Interviewer: How does the starting design, an 84-residue minibinder, sit on its target, a DUF3237 domain-containing protein?

Target: MIEKPVLIVDVELDEIYEVNGKKGQASMLLFHGTAKGDNFIGRILPGAVDTQKELAEQPRLLSARYIIQGEDSAGNMCHIFIENNSVPGSEYTKPIIYTDSEELQWLETADLYGTLCGKPNGVIISFFKKQ

Starting design: SSRYRYARGLSPNIQEQVLEKAWAYFKEYKALGLLSEEVYALVGKKVQAEMKAEHSGLTPEQLEDVRLLARQKVKMYAAILGNR

Predicted starting complex, target first:
């Protein structure tokens, strides 16, 4: 059975910057892209970044933070903030979402998970509602 | 920026081919468990050699861009997808 994602984010990777320290490694991956769902279409605003950290003998942690500006199904301009976090031991991510859209407010409290599907120069991030 | 850093001197068709080759090498080396800085550099050189052989009109500067673009993208894929 194929679940339908509630939001799809089409990411294009721009740059990577990193620091290799004695304690650990950190990377910041810059990206841009677009997003769509049944009740939304938009684009990622400047400043989107995936911050990654790896400490010795610990899993690599990813935390992507970005704001999407777009239009909801009521025709209103709105914003969606997403912090998409890796979950150690899981292939899925766990997003934290805020929005100023009344139509999309349910995203703030819904029990969601994310997937990542690679493509040339990018990833497709799909968010699903747990049932 | 909305542009790839090392792609400015490369046509869209050349960029697409570099990205497709880098993606294919990423999948190959990930499947072998061999993602490392040495491998990213190696993929850059492999893609450069292939593009040189396939496209006689690329300048030395363009070929250096090809190498760096492929290396960078494999590194970025590994950072996002390497543990999945």
């Amino acid at each position: 059975m194929i679940e339908k994602p509630v939001l799809i984010v089409d990411v294009e990777l721009d740059e990577i910057y990193e620091v290799n320290g004695k304690k650990g490694q950190a990377s910041m991956l810059l990206f841009h892209g677009t997003a769509k769902g049944d009740n939304f279409i938009g684009r990622i605003l400047p400043g989107a970044v995936d911050t990654q950290k790896e400490l010795a003998e610990q899993p690599r942690l990813l935390s992507a933070r970005y704001i999407i500006q777009g239009e909801d199904s009521a025709g209103n301009m709105c914003h969606i903030f997403i912090e998409n976090n890796s979950v150690p031991g899981s292939e899925y991510t766990k997003p934290i979402i805020y929005t100023d859209s009344e139509e999309l407010q349910w995203l703030e409290t819904a029990d969601l998970y994310g997937t990542l599907c690679g493509k040339p120069n990018g990833v497709i991030i799909s968010f699903f509602k747990k049932q | 920026s909305s542009r790839y850093r090392y792609a400015r001197g490369l046509s869209p068709n050349i960029q697409e081919q570099v990205l497709e080759k880098a993606w294919a090498y990423f999948k190959e080396y990930k499947a072998l468990g061999l993602l490392s800085e040495e491998v990213y550099a190696l993929v850059g050189k492999k893609v450069q050699a292939e593009m040189k052989a396939e496209h006689s009109g690329l300048t030395p500067e363009q070929l250096e861009d090809v190498r760096l673009l492929a290396r960078q993208k494999v590194k970025m894929y590994a950072a996002i997808l390497g543990n999945r």

Designer: Every binding verdict here, like every structure, comes from computation rather than measurement. The binder's third helix lies against the target's strands. Its M76 covers target L13 through I16, while its A79, I80 and L81 meet the hydrophobic target residues L13, L29 and V123. Binder K73 and Y77, with L19 and W23 from the first helix, contact the target loop around P120 and N121. Binder R5 and K75 form salt bridges to target E15 and E18, respectively.

Interviewer: Will the target be bound less tightly after K73Q?

Designer: Yes, less tightly, the prediction says. The lysine hydrogen-bonds to target N121 and the backbone of target L13. Glutamine bonds to the target P120 backbone instead, and binder Q72 loses its bond to target E15. The shorter, neutral side chain may anchor this helix less well.

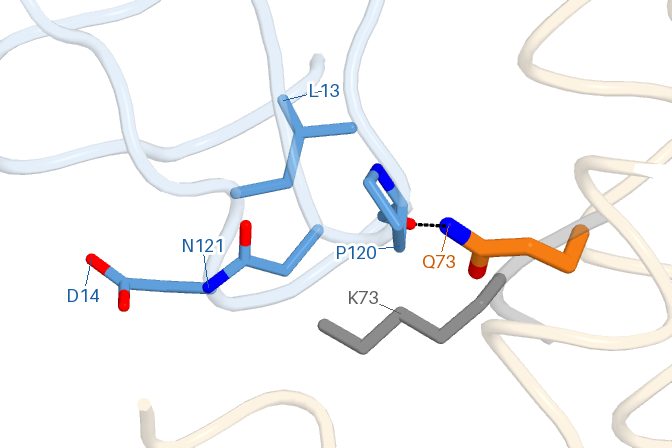
K73Q near target L13, P120 and N121, with the old side chain gray, the new one orange and target residues blue. In every panel, a dashed line is a polar contact in that particular model; the text follows the consensus of the predictions, so the two can differ.

Interviewer: Would you expect Y4E, K73I and L81K to help this binder engage the target?

Designer: No, they are predicted to hinder engagement, and the pose changes. Isoleucine cannot make the side-chain hydrogen bonds of binder K73, and lysine at 81 gives up the packing on target V123. Binder loop position 4 only grazes target E15 either way. The blame cannot be assigned to one mutation.

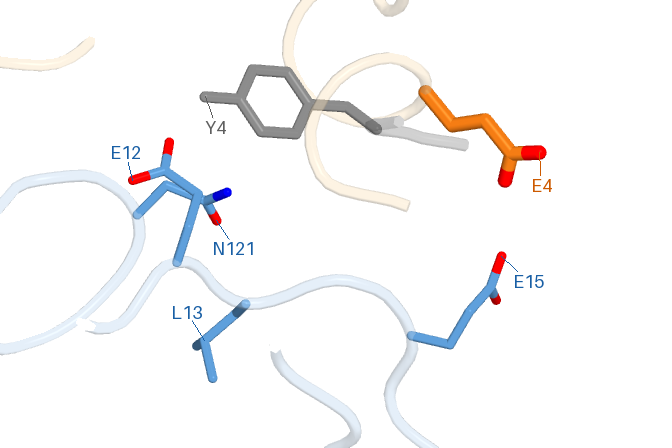
Y4E with target E12, L13, E15 and N121.

Interviewer: Before I order Y4W, A79V and R84H, tell me: do they hurt binding?

Designer: Yes, predicted binding suffers. Tryptophan reaches target L13, D14 and N121, valine adds packing on target I16 and Q52, and histidine keeps the arginine's contacts with target E91 and L116. Contacts grow, so they don't explain the decline.

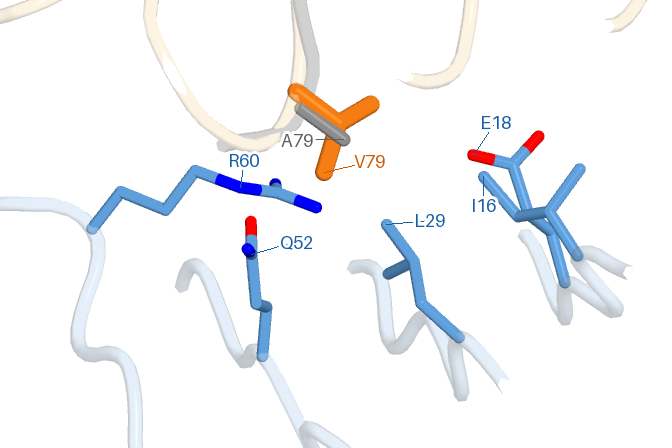
A79V with target I16, L29 and Q52.

Interviewer: In which direction do M76L, A79L and N83Y push binding?

Designer: Sharply downward in the prediction, with no reliable placement of the binder. Binder M76 spanned target L13 through I16, and binder A79 sat against target L29, whereas binder N83 hardly reached target R60. Branched leucines may fit those helix sites poorly, though this variant doesn't separate the mutations.

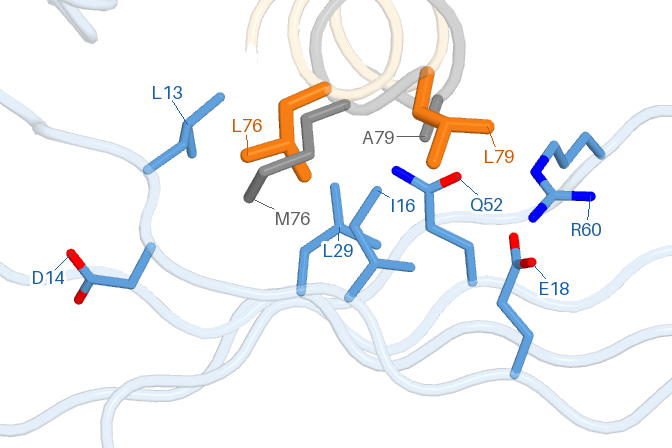
M76L and A79L with target L13, I16, L29 and Q52.

Interviewer: Would S1T likely compromise the binder's hold?

Designer: Unlikely; the modelled hold stays about the same. At the binder's N-terminal tip, neither serine nor threonine keeps a lasting contact with the target. The start remains the running best.

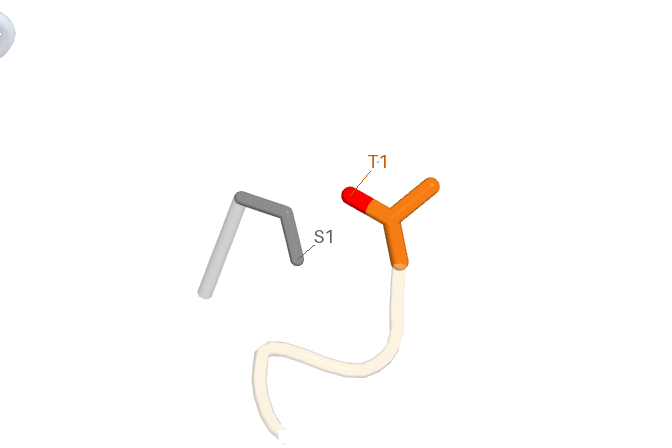
S1T, with the old binder laid onto the new pose and no target residue close enough to draw.

Interviewer: Say whether L19T, K75E and M76W hurt or help.

Designer: They hurt predicted binding badly, and no dependable pose emerges. The original residues supplied packing on target N121, the salt bridge to target E18 and broad strand contact. Glutamate could repel target E18, and tryptophan may be too bulky for methionine's place.

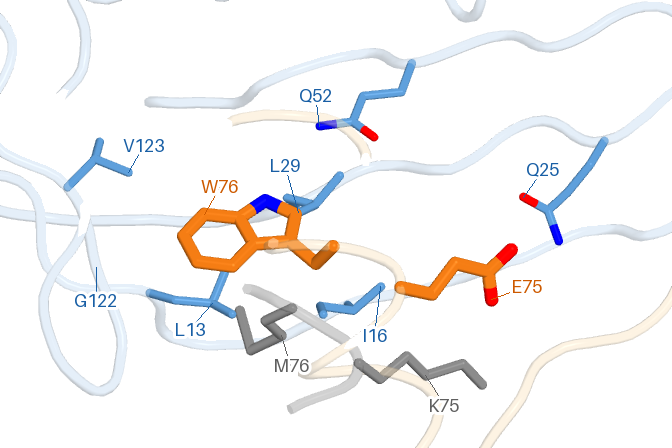
M76W and K75E with target L13, I16, L29 and Q52.

Interviewer: Will the target be bound less tightly after Y77L?

Designer: No, far more tightly by prediction, so this becomes the running best. Tyrosine lay against target L13, P120 and N121, bonding to the backbone of the last. Leucine rests on target G122, while binder R3 and Y4 gain packing on target H32 and D14. Perhaps the smaller side chain lets the helix and N-terminal loop settle better.

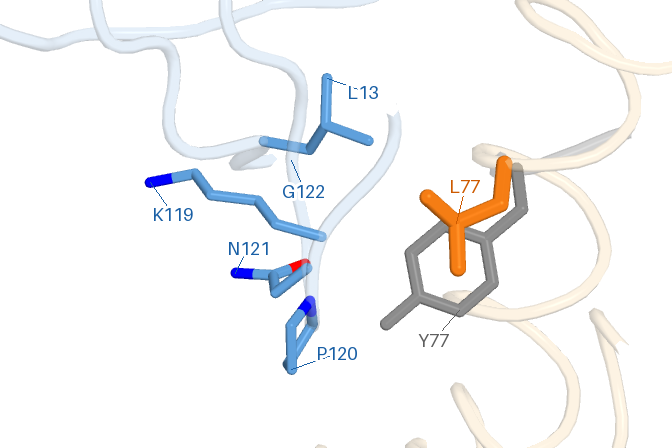
Y77L with target L13, P120, N121 and G122.

Interviewer: With Y77L carried forward, would you expect I80N to help engagement?

Designer: No, it is expected to hinder it severely, and the binder's position becomes uncertain. Isoleucine nestled against target L13 and L29. A polar amide there would probably shed water without finding hydrogen-bond partners on those leucine side chains.

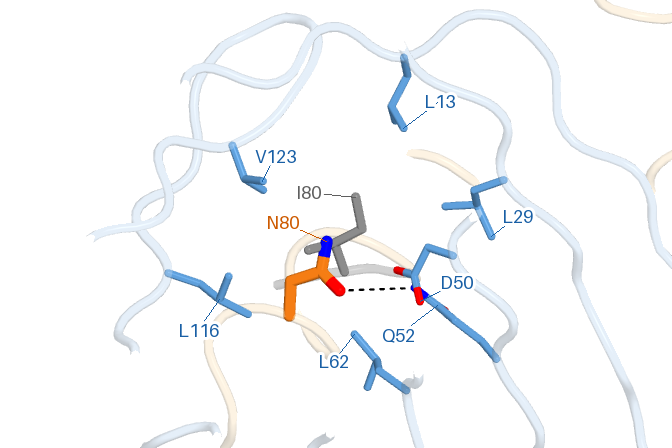
I80N with target L13, L29 and V123.

Interviewer: Before L19S goes on the order sheet, does it hurt binding?

Designer: No, it's essentially neutral as modelled. In the first helix, serine replaces packing on target N121 with a hydrogen bond. Binder I80 gains target L116 and V123, while binder K73 loses its bonds to the target backbone, so the changes may cancel. The mutation isn't kept.

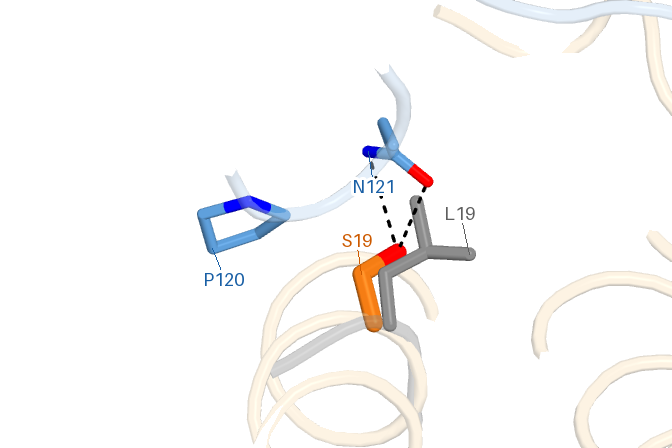
L19S with target P120 and N121.

Interviewer: In which direction does K73Q push binding now that Y77L is present?

Designer: Nowhere; predicted binding stays about level, and the running best stands. Glutamine again bonds to the target P120 backbone, giving up the lysine's bonds to target L13, D14 and N121. Binder K75 and I80 gain packing on target I16 and V123, which may compensate. This mutation was unfavorable in the starting design, so its cost seems to depend on its neighbors.

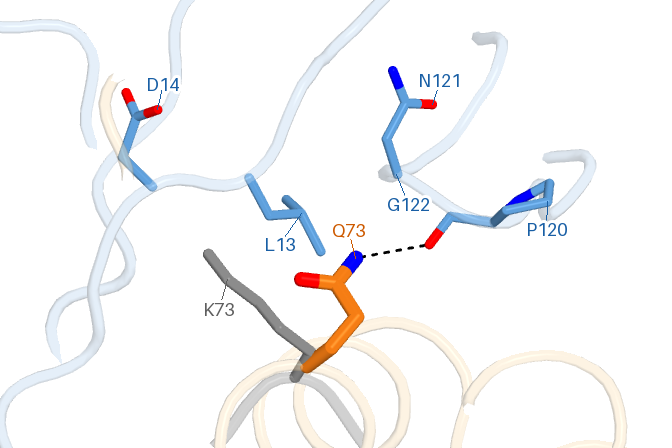
K73Q with target L13, D14, P120 and N121.

Interviewer: Would K73I, K75E and A79I likely compromise the hold?

Designer: Yes, the computed hold is far weaker, and the pose shifts. Binder position 73 trades its hydrogen bonds for packing on target P120, and position 75 loses its salt bridge to target E18. Position 79 keeps its backbone bond to target Q52. The lost polar anchors are plausible causes, but neither is isolated.

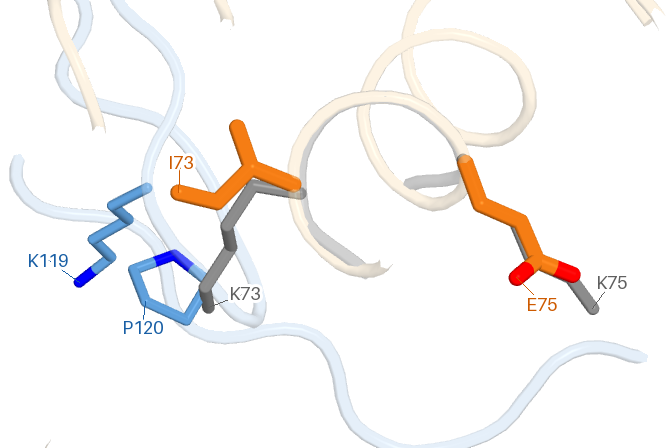
K73I and K75E with target K119 and P120, the old binder laid onto the new pose.

Interviewer: Say whether A31K, L68A and K73R hurt or help.

Designer: They hurt, according to the prediction. Arginine keeps the charge and the bond to the target L13 backbone, but loses the bond to target D14 and packing on target N121. Binder positions 31 and 68 have no consistent target contact before or after, though they could affect the binder's own helices.

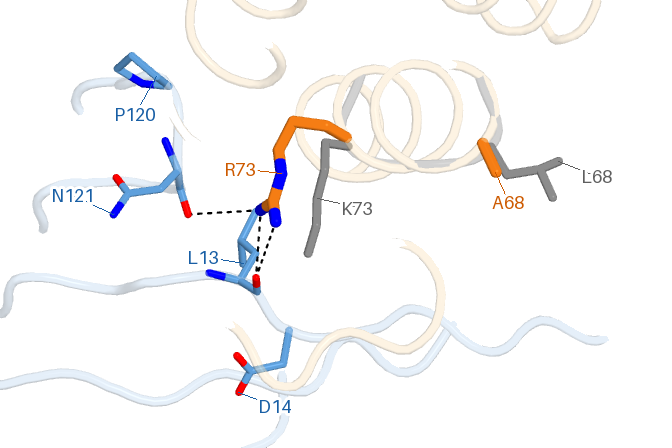
K73R and L68A with target L13, D14, P120 and N121.

Interviewer: Will the target be bound less tightly after R3W, K75A and L77I?

Designer: Yes, much less tightly in the model. Tryptophan loses the arginine's contact with target H32, alanine cannot pair with target E18, and isoleucine only brushes target G122. Isoleucine branches closer to the backbone than leucine and may suit this helix site less, although any of these mutations could contribute.

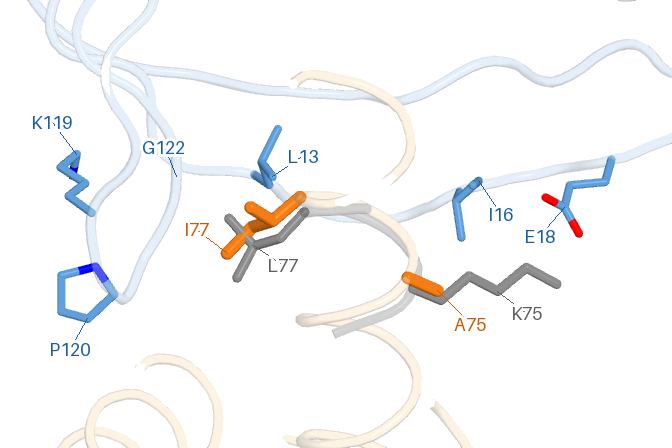
L77I and K75A with target L13, E18, K119 and G122.

Interviewer: Would you expect Y4G, I80K and L81M to help engagement?

Designer: No, predicted engagement falls steeply, with no trustworthy pose to inspect. Binder I80 and L81 covered target L13, L29, L116 and V123, and binder Y4 bonded to target E12 and N121. Burying lysine's charge is probably costly, consistent with I80N, but the other mutations may add to the damage.

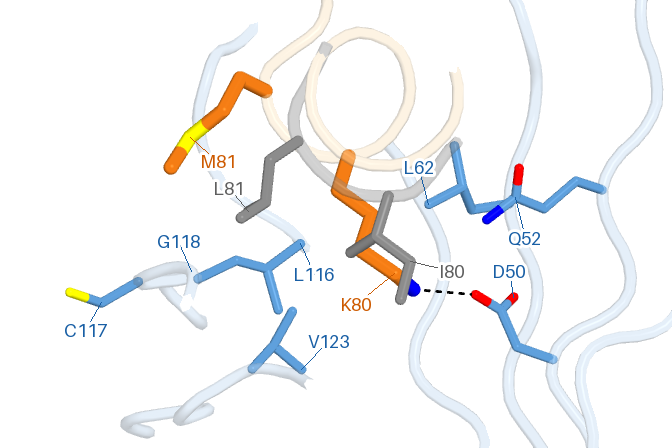
I80K and L81M with target D50, L62, L116 and V123.

Interviewer: Before I order K73W, does it hurt binding?

Designer: Yes, computed binding suffers greatly. The ring lies against target L13, P120 and N121 and bonds to the target P120 backbone, but the lysine's hydrogen bonds disappear. So do those from binder Y4 to target E12 and N121, and from binder Q72 to target E15. Its bulk may disturb the neighbors.

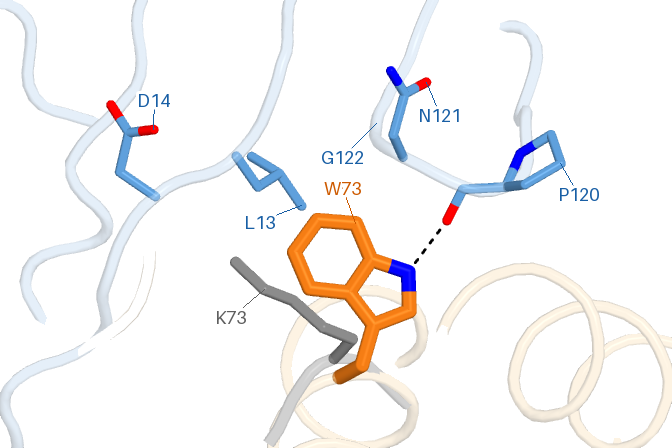
K73W with target L13, D14, P120 and N121.

Interviewer: In which direction does Y4S push binding?

Designer: Upward in the prediction, and Y4S joins Y77L in the running best. Tyrosine bonded to target E12 and N121 and leaned on target D14. Serine instead makes a backbone-to-backbone hydrogen bond with target D14, and binder R5 gains packing on target E15. A small residue may let the loop draw alongside the target strand.

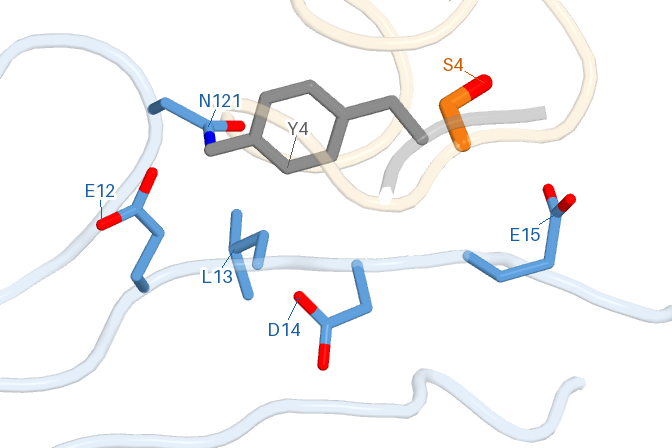
Y4S with target E12, D14, E15 and N121.

Interviewer: Would L19S likely compromise the hold on this background?

Designer: Unlikely; the predicted hold is about the same, and the running best is unchanged. Serine now only skims target P120 and N121. As before, binder I80 gains hydrophobic contacts while binder K73 loses its bonds to the target backbone.

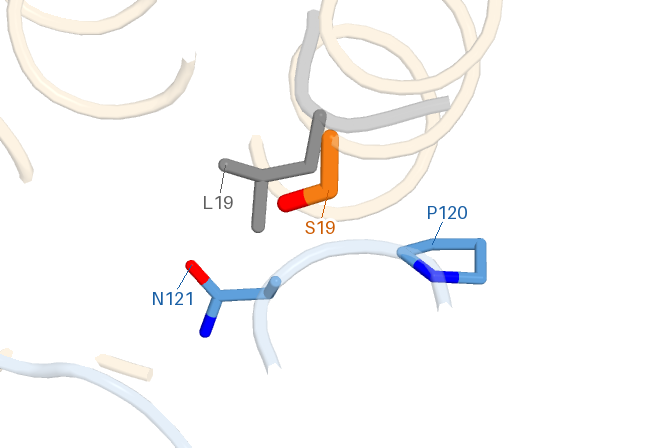
L19S beside target P120 and N121.

Interviewer: Say whether L19S, K73Q and R84L together hurt or help.

Designer: They help predicted binding, and all three enter the running best. At the binder's C-terminus, arginine scarcely reached target L62, whereas leucine packs against target E91 and L116. Binder S19 and Q73 rest on target P120 and N121, and the backbones of binder S1 and S2 bond to target E12. Crediting R84L is tempting, since the others were neutral alone once Y77L was present, but no variant isolates it.

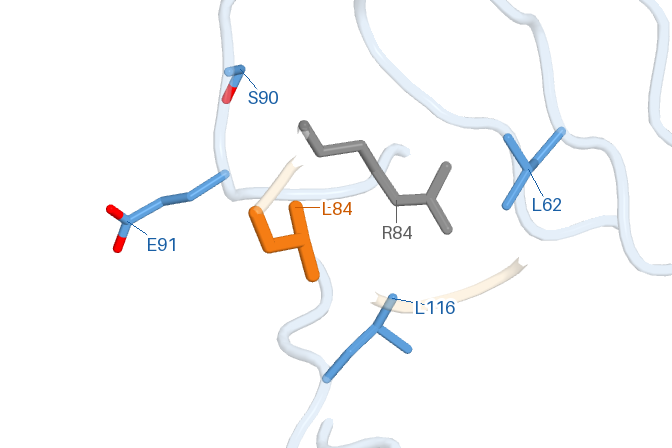
R84L with target L62, S90, E91 and L116.

Interviewer: Will the target be bound less tightly after R3N, Q73S and I80F?

Designer: Yes, less tightly as computed, so they aren't kept. Asparagine hydrogen-bonds to target D14 and H32, serine bonds to target N121, and phenylalanine extends the isoleucine's packing to target F31 and D50. Binder Q72 swaps its bond to target E15 for one to the target D14 backbone. These contacts offer no clear explanation.

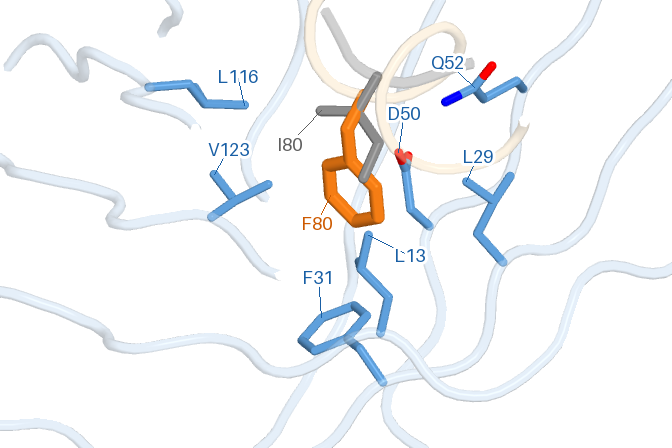
I80F with target L13, L29, F31, D50 and V123.

Interviewer: Which design is best overall?

Designer: The one carrying Y4S, L19S, K73Q, Y77L and R84L. It is predicted to bind far better than the start, with a confidently modelled interface.

Its sequence: SSRSRYARGLSPNIQEQVSEKAWAYFKEYKALGLLSEEVYALVGKKVQAEMKAEHSGLTPEQLEDVRLLARQQVKMLAAILGNL

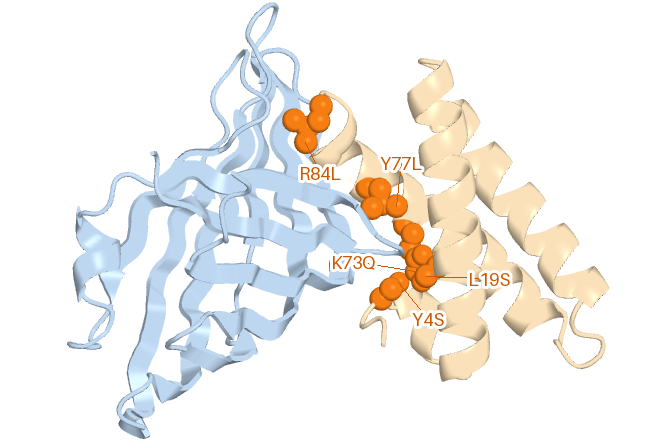
The whole final complex, with the target pale blue, the binder pale orange and side chains that differ from the start as orange spheres.

Interviewer: What does this target want from a binder?

Designer: The predictions favor a hydrophobic helix face over target L13, L29 and V123, made of binder M76, L77, I80 and L81. Single mutations give the clearest evidence: leucine is strongly preferred to tyrosine at 77, and isoleucine to asparagine at 80. Around that core, the best design keeps binder W23 against target G118 through P120, a small alanine at 79, and salt bridges from binder R5 and K75 to target E15 and E18.

They also favor serine at binder position 4, whose backbone pairs with target D14. Binder position 73 accepts lysine or glutamine once 77 is leucine, 19 tolerates serine, and leucine at 84 is favored in combination.

They argue against a polar residue at binder position 80 and tryptophan at 73. Replacing binder M76, enlarging A79 or removing the charge of K75 also looks risky, though those changes appear only alongside others. Extra contacts from bigger side chains are no guarantee of better predicted binding.